# A minibinder at the surface of ribonuclease VapC

The starting design is a helical minibinder of 66 residues that lays its first two helices against ribonuclease VapC from Pseudomonadota. All structures and changes in binding described here come from computer modelling of the interface, not from measurement.

Target sequence: MRWLLDTCTLSETICPQPHPGVVDWLRRHGDDAAVAAASFGEIRYGIACLPPSAKRNQLQAWANALAQQFDGRILDTDEVVWQQFGELKASLRAMGRMQDALDIVIAATALRHGLALVTRNTRHFEDTGIRLVNPWADAPGA

Starting design: GPKDFLESMAENFYREFLEIVKEDPSLMDELLAFHKVFLIGFGVYSPEKASEVIKEHKKEMEEAIQ

Predicted structure:
Amino acid sequence: MRWLLDTCTLSETICPQPHPGVVDWLRRHGDDAAVAAASFGEIRYGIACLPPSAKRNQLQAWANALAQQFDGRILDTDEVVWQQFGELKASLRAMGRMQDALDIVIAATALRHGLALVTRNTRHFEDTGIRLVNPWADAPGA
Amino acid sequence: GPKDFLESMAENFYREFLEIVKEDPSLMDELLAFHKVFLIGFGVYSPEKASEVIKEHKKEMEEAIQ
Repeated sequence: MRWLLDTCTLSETICPQPHPGVVDWLRRHGDDAAVAAASFGEIRYGIACLPPSAKRNQLQAWANALAQQFDGRILDTDEVVWQQFGELKASLRAMGRMQDALDIVIAATALRHGLALVTRNTRHFEDTGIRLVNPWADAPGA
Repeated sequence: GPKDFLESMAENFYREFLEIVKEDPSLMDELLAFHKVFLIGFGVYSPEKASEVIKEHKKEMEEAIQ
């Protein structure tokens, strides 16, 4: 495993018209990607907030299908991840960067396992030591 | 040979939709419509092949609810 998908990248898989860069990236690298358990927490929360509907059923099936697709590649949040979370959060605070706690947990999971973080929002984690990939970029920056 | 990542994900979607339709058959056509959008939008299949796959899935769902 070389990459960790953030929740935004993972959520692209339910878009009716996904970004072509993300589609191409997933075709080339998807089998070598992991996801954080925290991303399923975000996804399940979003679904639980919806009233009963056909859309809610579709999203539930999507979340279950993702769990099957990434079976054996869903990374747990252990004590080492929480150590990385604390250190990363302190570093981001020192840089003046406000981040949601779950986004920091996902980034800390990437650090814990030596994985590149696949995200649309690479600027959120610049200079943190995390390797960053943005599949939405036509020509990835230096 | 082995399925690619997107083809495998499409199969996992279908398997989950099949379980839902078994419990509530009234959702069949709507869930198949969503699945077709995924197959085409992610380029899993051509529009023509996607239509064939959805037709096969519909037959399987109809048999499963009998």

On binder helix 1, Phe5, Met9 and Phe13 meet a largely nonpolar surface that includes target Ile14, Leu26, Trp62, Leu66 and Phe70. Binder helix 2 runs from target Ala54 and Gln58 toward target Pro16 and Pro18. Each design below is made from, and compared with, the best one so far, called the reference.

## Along helix 2

What does Phe34→Tyr do in the middle of helix 2?

Prediction: Binding is expected to be stronger, and this design becomes the reference. Both rings lie against target Gln58, so the hydroxyl may simply suit these polar surroundings. Elsewhere, binder Glu16 gains a hydrogen bond to target Gln68, and binder Leu27 reaches target Ala54.

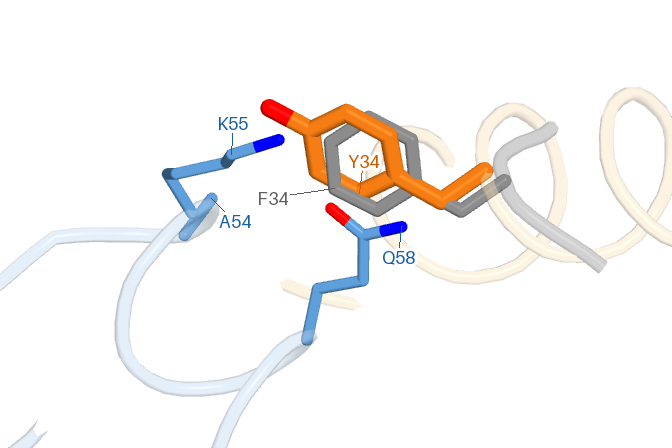
Phe34→Tyr beside target Ala54, Lys55 and Gln58, with the old side chain gray, the new one orange and target residues blue. Throughout, dashed lines are the polar contacts of just the one model drawn; some don't hold up in repeat predictions, and the text doesn't count them.

How does Phe42→Asn fare at the end of helix 2?

Prediction: It ranks better and is carried forward. Phenylalanine touches target Thr13, Pro18 and Val23. Asparagine trades that packing for a hydrogen bond to the backbone of target Thr13, while its own backbone stays bonded to target Arg27. A compact polar group seems to suit this site better than a ring.

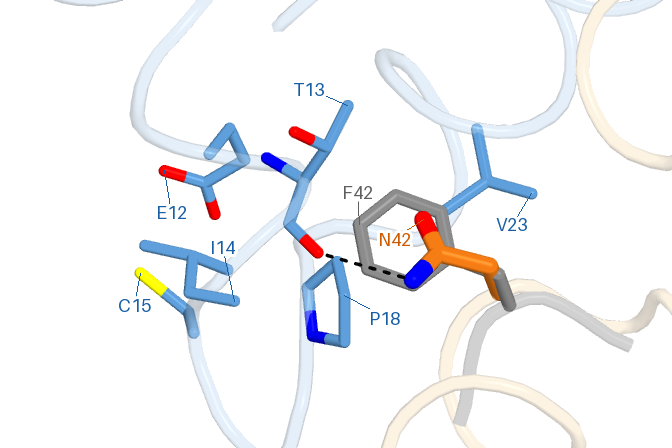
Phe42→Asn with target Thr13, Pro18 and Val23.

What follows from Gly41→Val, one residue earlier?

Prediction: The design is predicted to bind worse, so Gly41 stays. Glycine only grazes the target, whereas valine rests against target Pro18. However, binder Val37 loses target Pro16, suggesting that the added bulk shifts how the helix sits against this loop.

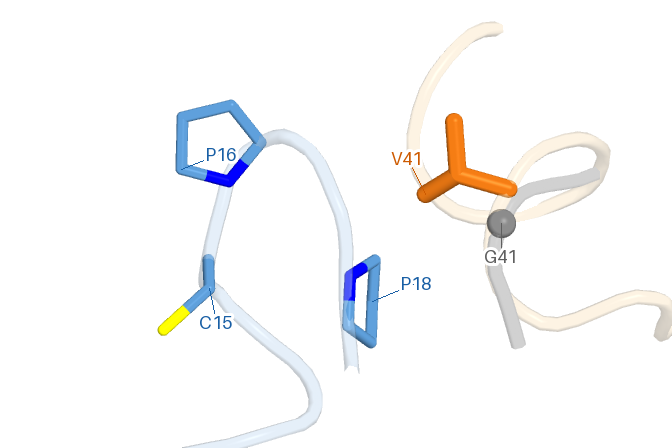
Gly41→Val near target Cys15, Pro16 and Pro18.

What happens when Tyr34→Asp puts a charge on helix 2?

Prediction: This mutation is expected to reduce affinity sharply and is not kept. In the reference, tyrosine touches target Ala54, Lys55 and Gln58; aspartate retains only Gln58. A likely cost is partly shielding a carboxylate from water without a salt bridge in return, even with target Lys55 nearby.

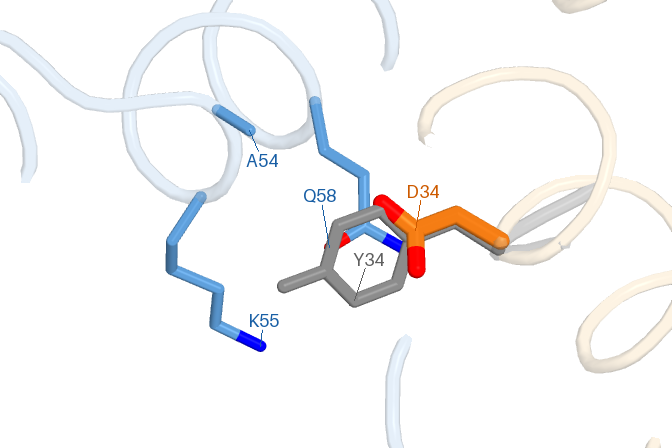
Tyr34→Asp beside target Ala54, Lys55 and Gln58.

How does the charge reversal Glu30→Arg affect the early part of helix 2?

Prediction: The design ranks far worse, and Glu30 remains. Glutamate lies against target Ala54, but the arginine variant cannot be placed reliably, so there are no new contacts to interpret. Repulsion from target Lys55 is only a conjecture.

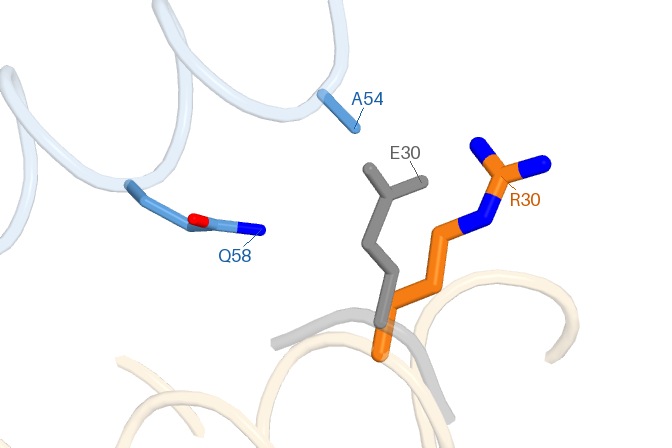
Glu30→Arg with target Ala54 and Gln58.

## Around target Thr13, and away from the interface

What does Met9→Leu change on helix 1?

Prediction: Modelled binding is stronger, and Leu9 joins the reference. Leucine keeps methionine's contacts with target Ala65, Leu66 and Gln69 and adds target Thr13. Binder Leu6 and Phe13 also reach target Val23 and Gln58, respectively. The branched, less flexible side chain may fill this space with less loss of freedom.

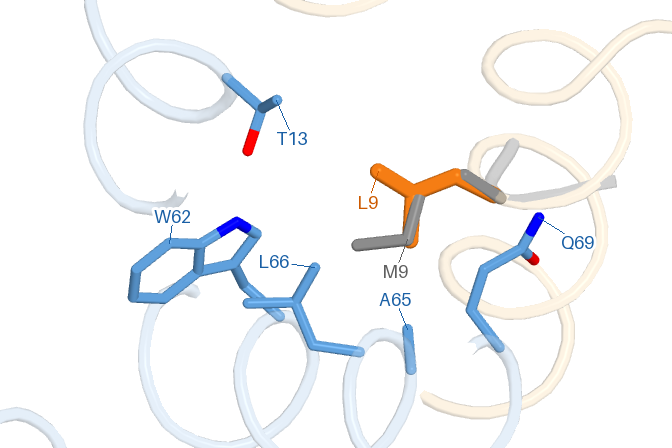
Met9→Leu among target Thr13, Trp62, Ala65, Leu66 and Gln69.

Where does Asn42→Tyr, at the tip of helix 2, rank?

Prediction: It ranks far worse, so the reference keeps Asn42. Tyrosine hydrogen-bonds to the backbone of target Thr13, as asparagine does, and adds a bond to target Glu12 and packing with target Thr13, Pro18 and Val23. Yet binder Leu6, Phe13 and Leu27 all lose contacts. The ring may fit locally at the expense of the wider interface.

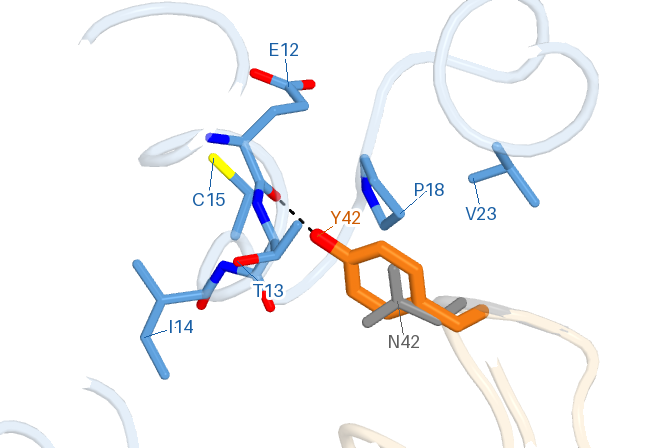
Asn42→Tyr with target Glu12, Thr13, Pro18 and Val23.

What is the effect of Glu52→Lys on helix 3?

Prediction: Computed binding is about the same, and the reference stands. Neither side chain makes lasting contact with the target, which probably explains why reversing this charge matters so little.

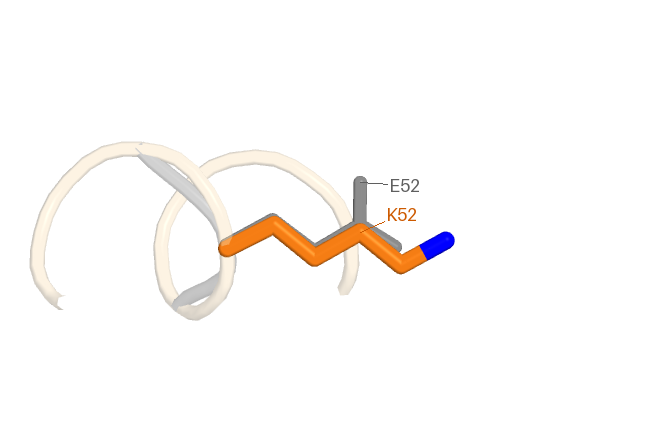
Glu52→Lys, with no target residue close enough to be drawn.

How does Phe38→Tyr, adding a hydroxyl on helix 2, turn out?

Prediction: The design is predicted to bind much worse, and Phe38 stays. Tyrosine keeps phenylalanine's contact with target Thr13, hydrogen-bonds to its backbone and touches target Ile14. Meanwhile, binder Phe13 loses target Gln58, and binder Leu27 loses target Ala54 and Asn57. Accommodating the hydroxyl may shift the helices in a way that new hydrogen bonds cannot repay.

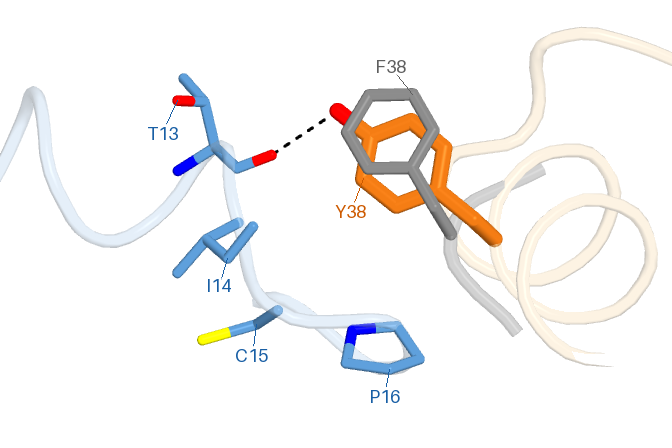
Phe38→Tyr next to target Thr13, Ile14, Cys15 and Pro16.

What comes of Leu6→Phe near the start of helix 1?

Prediction: Expected affinity falls, so Leu6 is retained. Leucine touches target Val23 and Arg27, and the ring extends this to target Thr13 and Leu26. Binder Leu9 and Phe38 both lose target Thr13, so the larger residue appears to compete with its own neighbours for space.

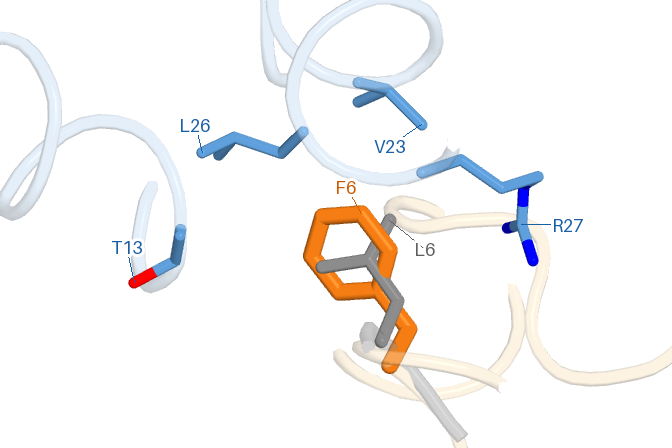
Leu6→Phe among target Thr13, Val23, Leu26 and Arg27.

## Helix 1 against the long target helix

How does Phe17→Leu compare, farther along helix 1?

Prediction: The mutation is expected to enhance affinity and enters the reference. Phenylalanine touches target Gln58 and Ala61, while leucine touches only Ala61. The contacts do not explain the gain, though a smaller nonpolar residue may fit more easily.

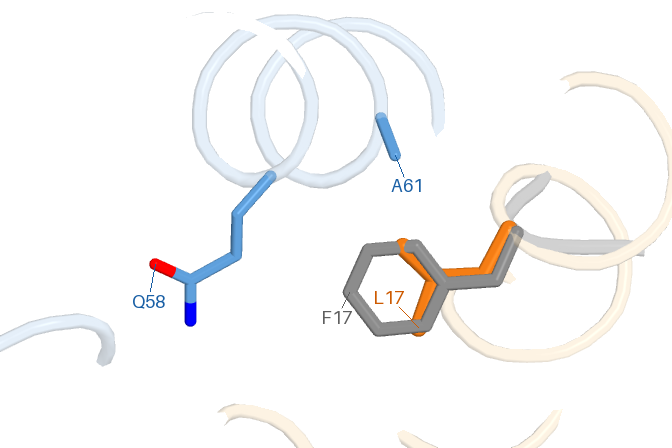
Phe17→Leu facing target Gln58 and Ala61.

What does Asn12→Lys do midway along helix 1?

Prediction: The ranking hardly moves, and Asn12 stays. Like asparagine, lysine lies against target Ala65 and Gln68 and hydrogen-bonds to target Gln69. It adds packing with that glutamine, but binder Leu9 loses its backbone bond there, so the changes may cancel.

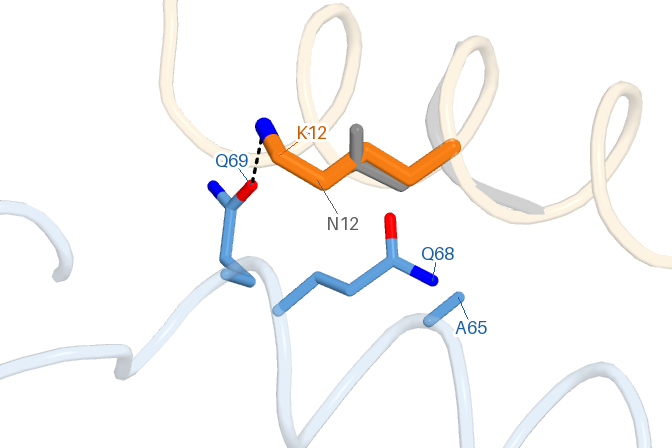
Asn12→Lys beside target Ala65, Gln68 and Gln69.

How does the start of helix 1 respond to Phe5→Asn?

Prediction: Computed binding is far weaker, and the mutation is dropped. The ring sits among target Leu26, Gly30, Gln69 and Phe70. Asparagine hydrogen-bonds to the backbones of target Leu26 and Asp31 but gives up much of that packing, and distant binder residues Ile20, Leu27 and Leu31 lose contacts too. The ring probably serves as a hydrophobic anchor.

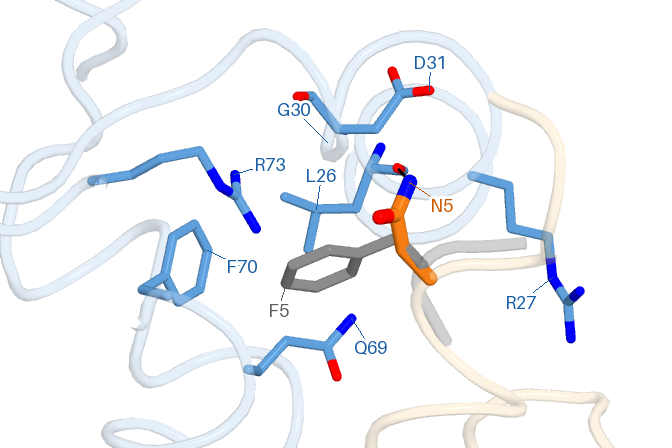
Phe5→Asn among target Leu26, Gly30, Asp31, Gln69 and Phe70.

What if Asn12→Leu makes that helix 1 position nonpolar?

Prediction: Expected affinity is essentially unchanged, as is the reference. Leucine touches target Ala65, Gln68 and Gln69. Binder positions 9 and 12 lose their hydrogen bonds to target Gln69, while binder Ser8 gains one. Together with the lysine design, this suggests a tolerant position.

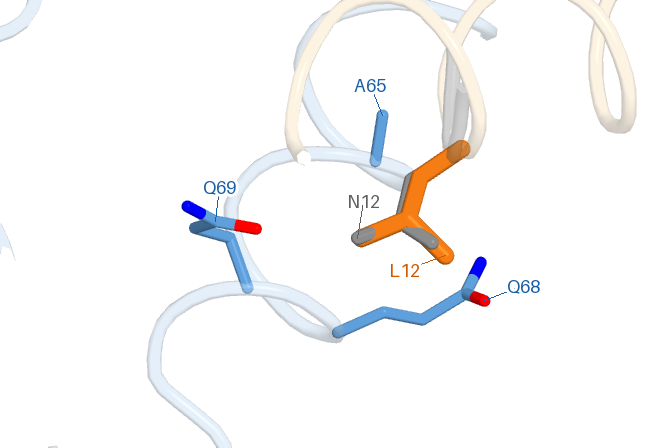
Asn12→Leu beside target Ala65, Gln68 and Gln69.

## Helix 2 and the following loop

What results from Leu31→Lys on helix 2?

Prediction: This design ranks far worse, leaving Leu31 in place. Leucine rests against target Asn57 and Gln58; lysine instead hydrogen-bonds to target Gln58 and the backbone of target Ala54. Binder Leu17 and Ile20 both lose target Ala61. A charge here plausibly disturbs the nonpolar packing that seats both helices.

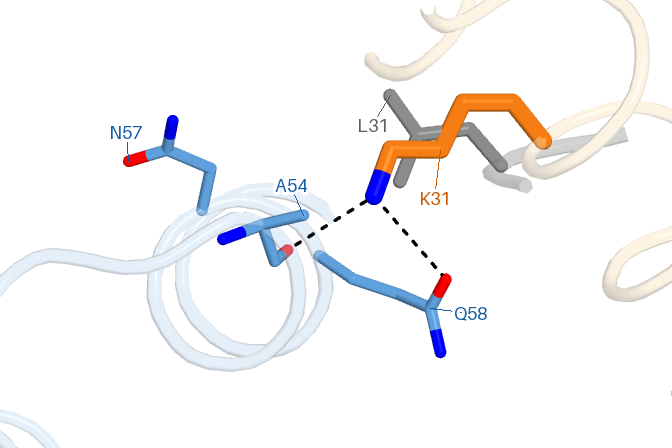
Leu31→Lys with target Ala54, Asn57 and Gln58.

How does Val44→Trp fare in the loop after helix 2?

Prediction: A large loss of affinity is expected, so Val44 stays. Either residue only brushes target Arg27, and binder Leu31 gains contact with target Ala54. These contacts leave the loss unexplained; the bulky ring might strain the loop.

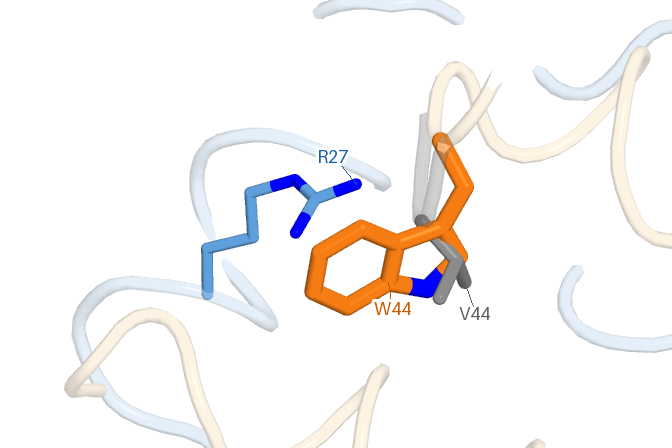
Val44→Trp near target Arg27.

What happens when Tyr34→Ser shortens this helix 2 side chain?

Prediction: The design ranks about level with the reference, which keeps Tyr34. Serine holds on to target Gln58 but loses target Ala54 and Lys55. Aspartate gives up the same contacts and ranks far worse, which points to its charge, more than its size, as the problem.

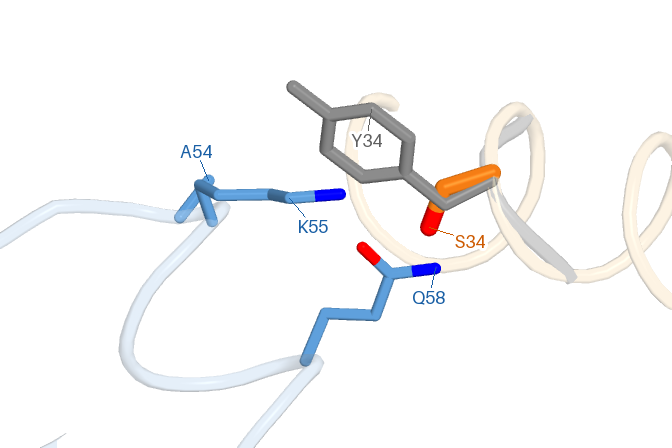
Tyr34→Ser beside target Ala54, Lys55 and Gln58.

## The whole interface

The best design carries Met9→Leu/Phe17→Leu/Phe34→Tyr/Phe42→Asn. It ranks far better than the start, and its interface is predicted with confidence.

Final design: GPKDFLESLAENFYRELLEIVKEDPSLMDELLAYHKVFLIGNGVYSPEKASEVIKEHKKEMEEAIQ

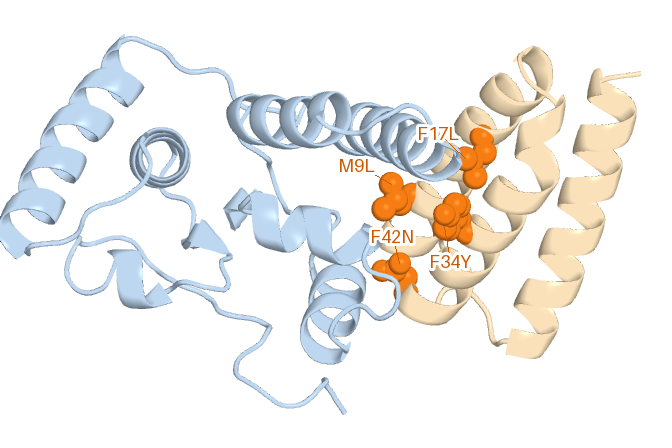
The final complex, with the target pale blue, the binder pale orange and side chains that differ from the start as orange spheres.

On binder helix 1, the predictions favor a nonpolar face of well-matched sizes: phenylalanine at 5, against target Leu26 and Phe70, and leucine at 6, 9 and 17. Binder Phe13 meets target Ile14 and Trp62, binder Asp4 forms a salt bridge with target Arg27, and binder Glu16 hydrogen-bonds to target Asn64, although no mutation tests these roles. Position 12 accepts varied chemistry.

On binder helix 2, they favor glutamate at 30, leucine at 31, an uncharged hydroxyl-bearing residue at 34 and phenylalanine at 38. The end of the helix does best with compact residues: glycine at 41, and asparagine at 42 to bond with the backbone of target Thr13.

The predictions argue against added bulk at binder positions 6, 38, 41, 42 and 44, a small polar residue at 5, positive charge at 30 or 31, and negative charge at 34. Several designs gain hydrogen bonds yet rank far worse, so a new contact is best judged by whether both helices keep their packing against the target.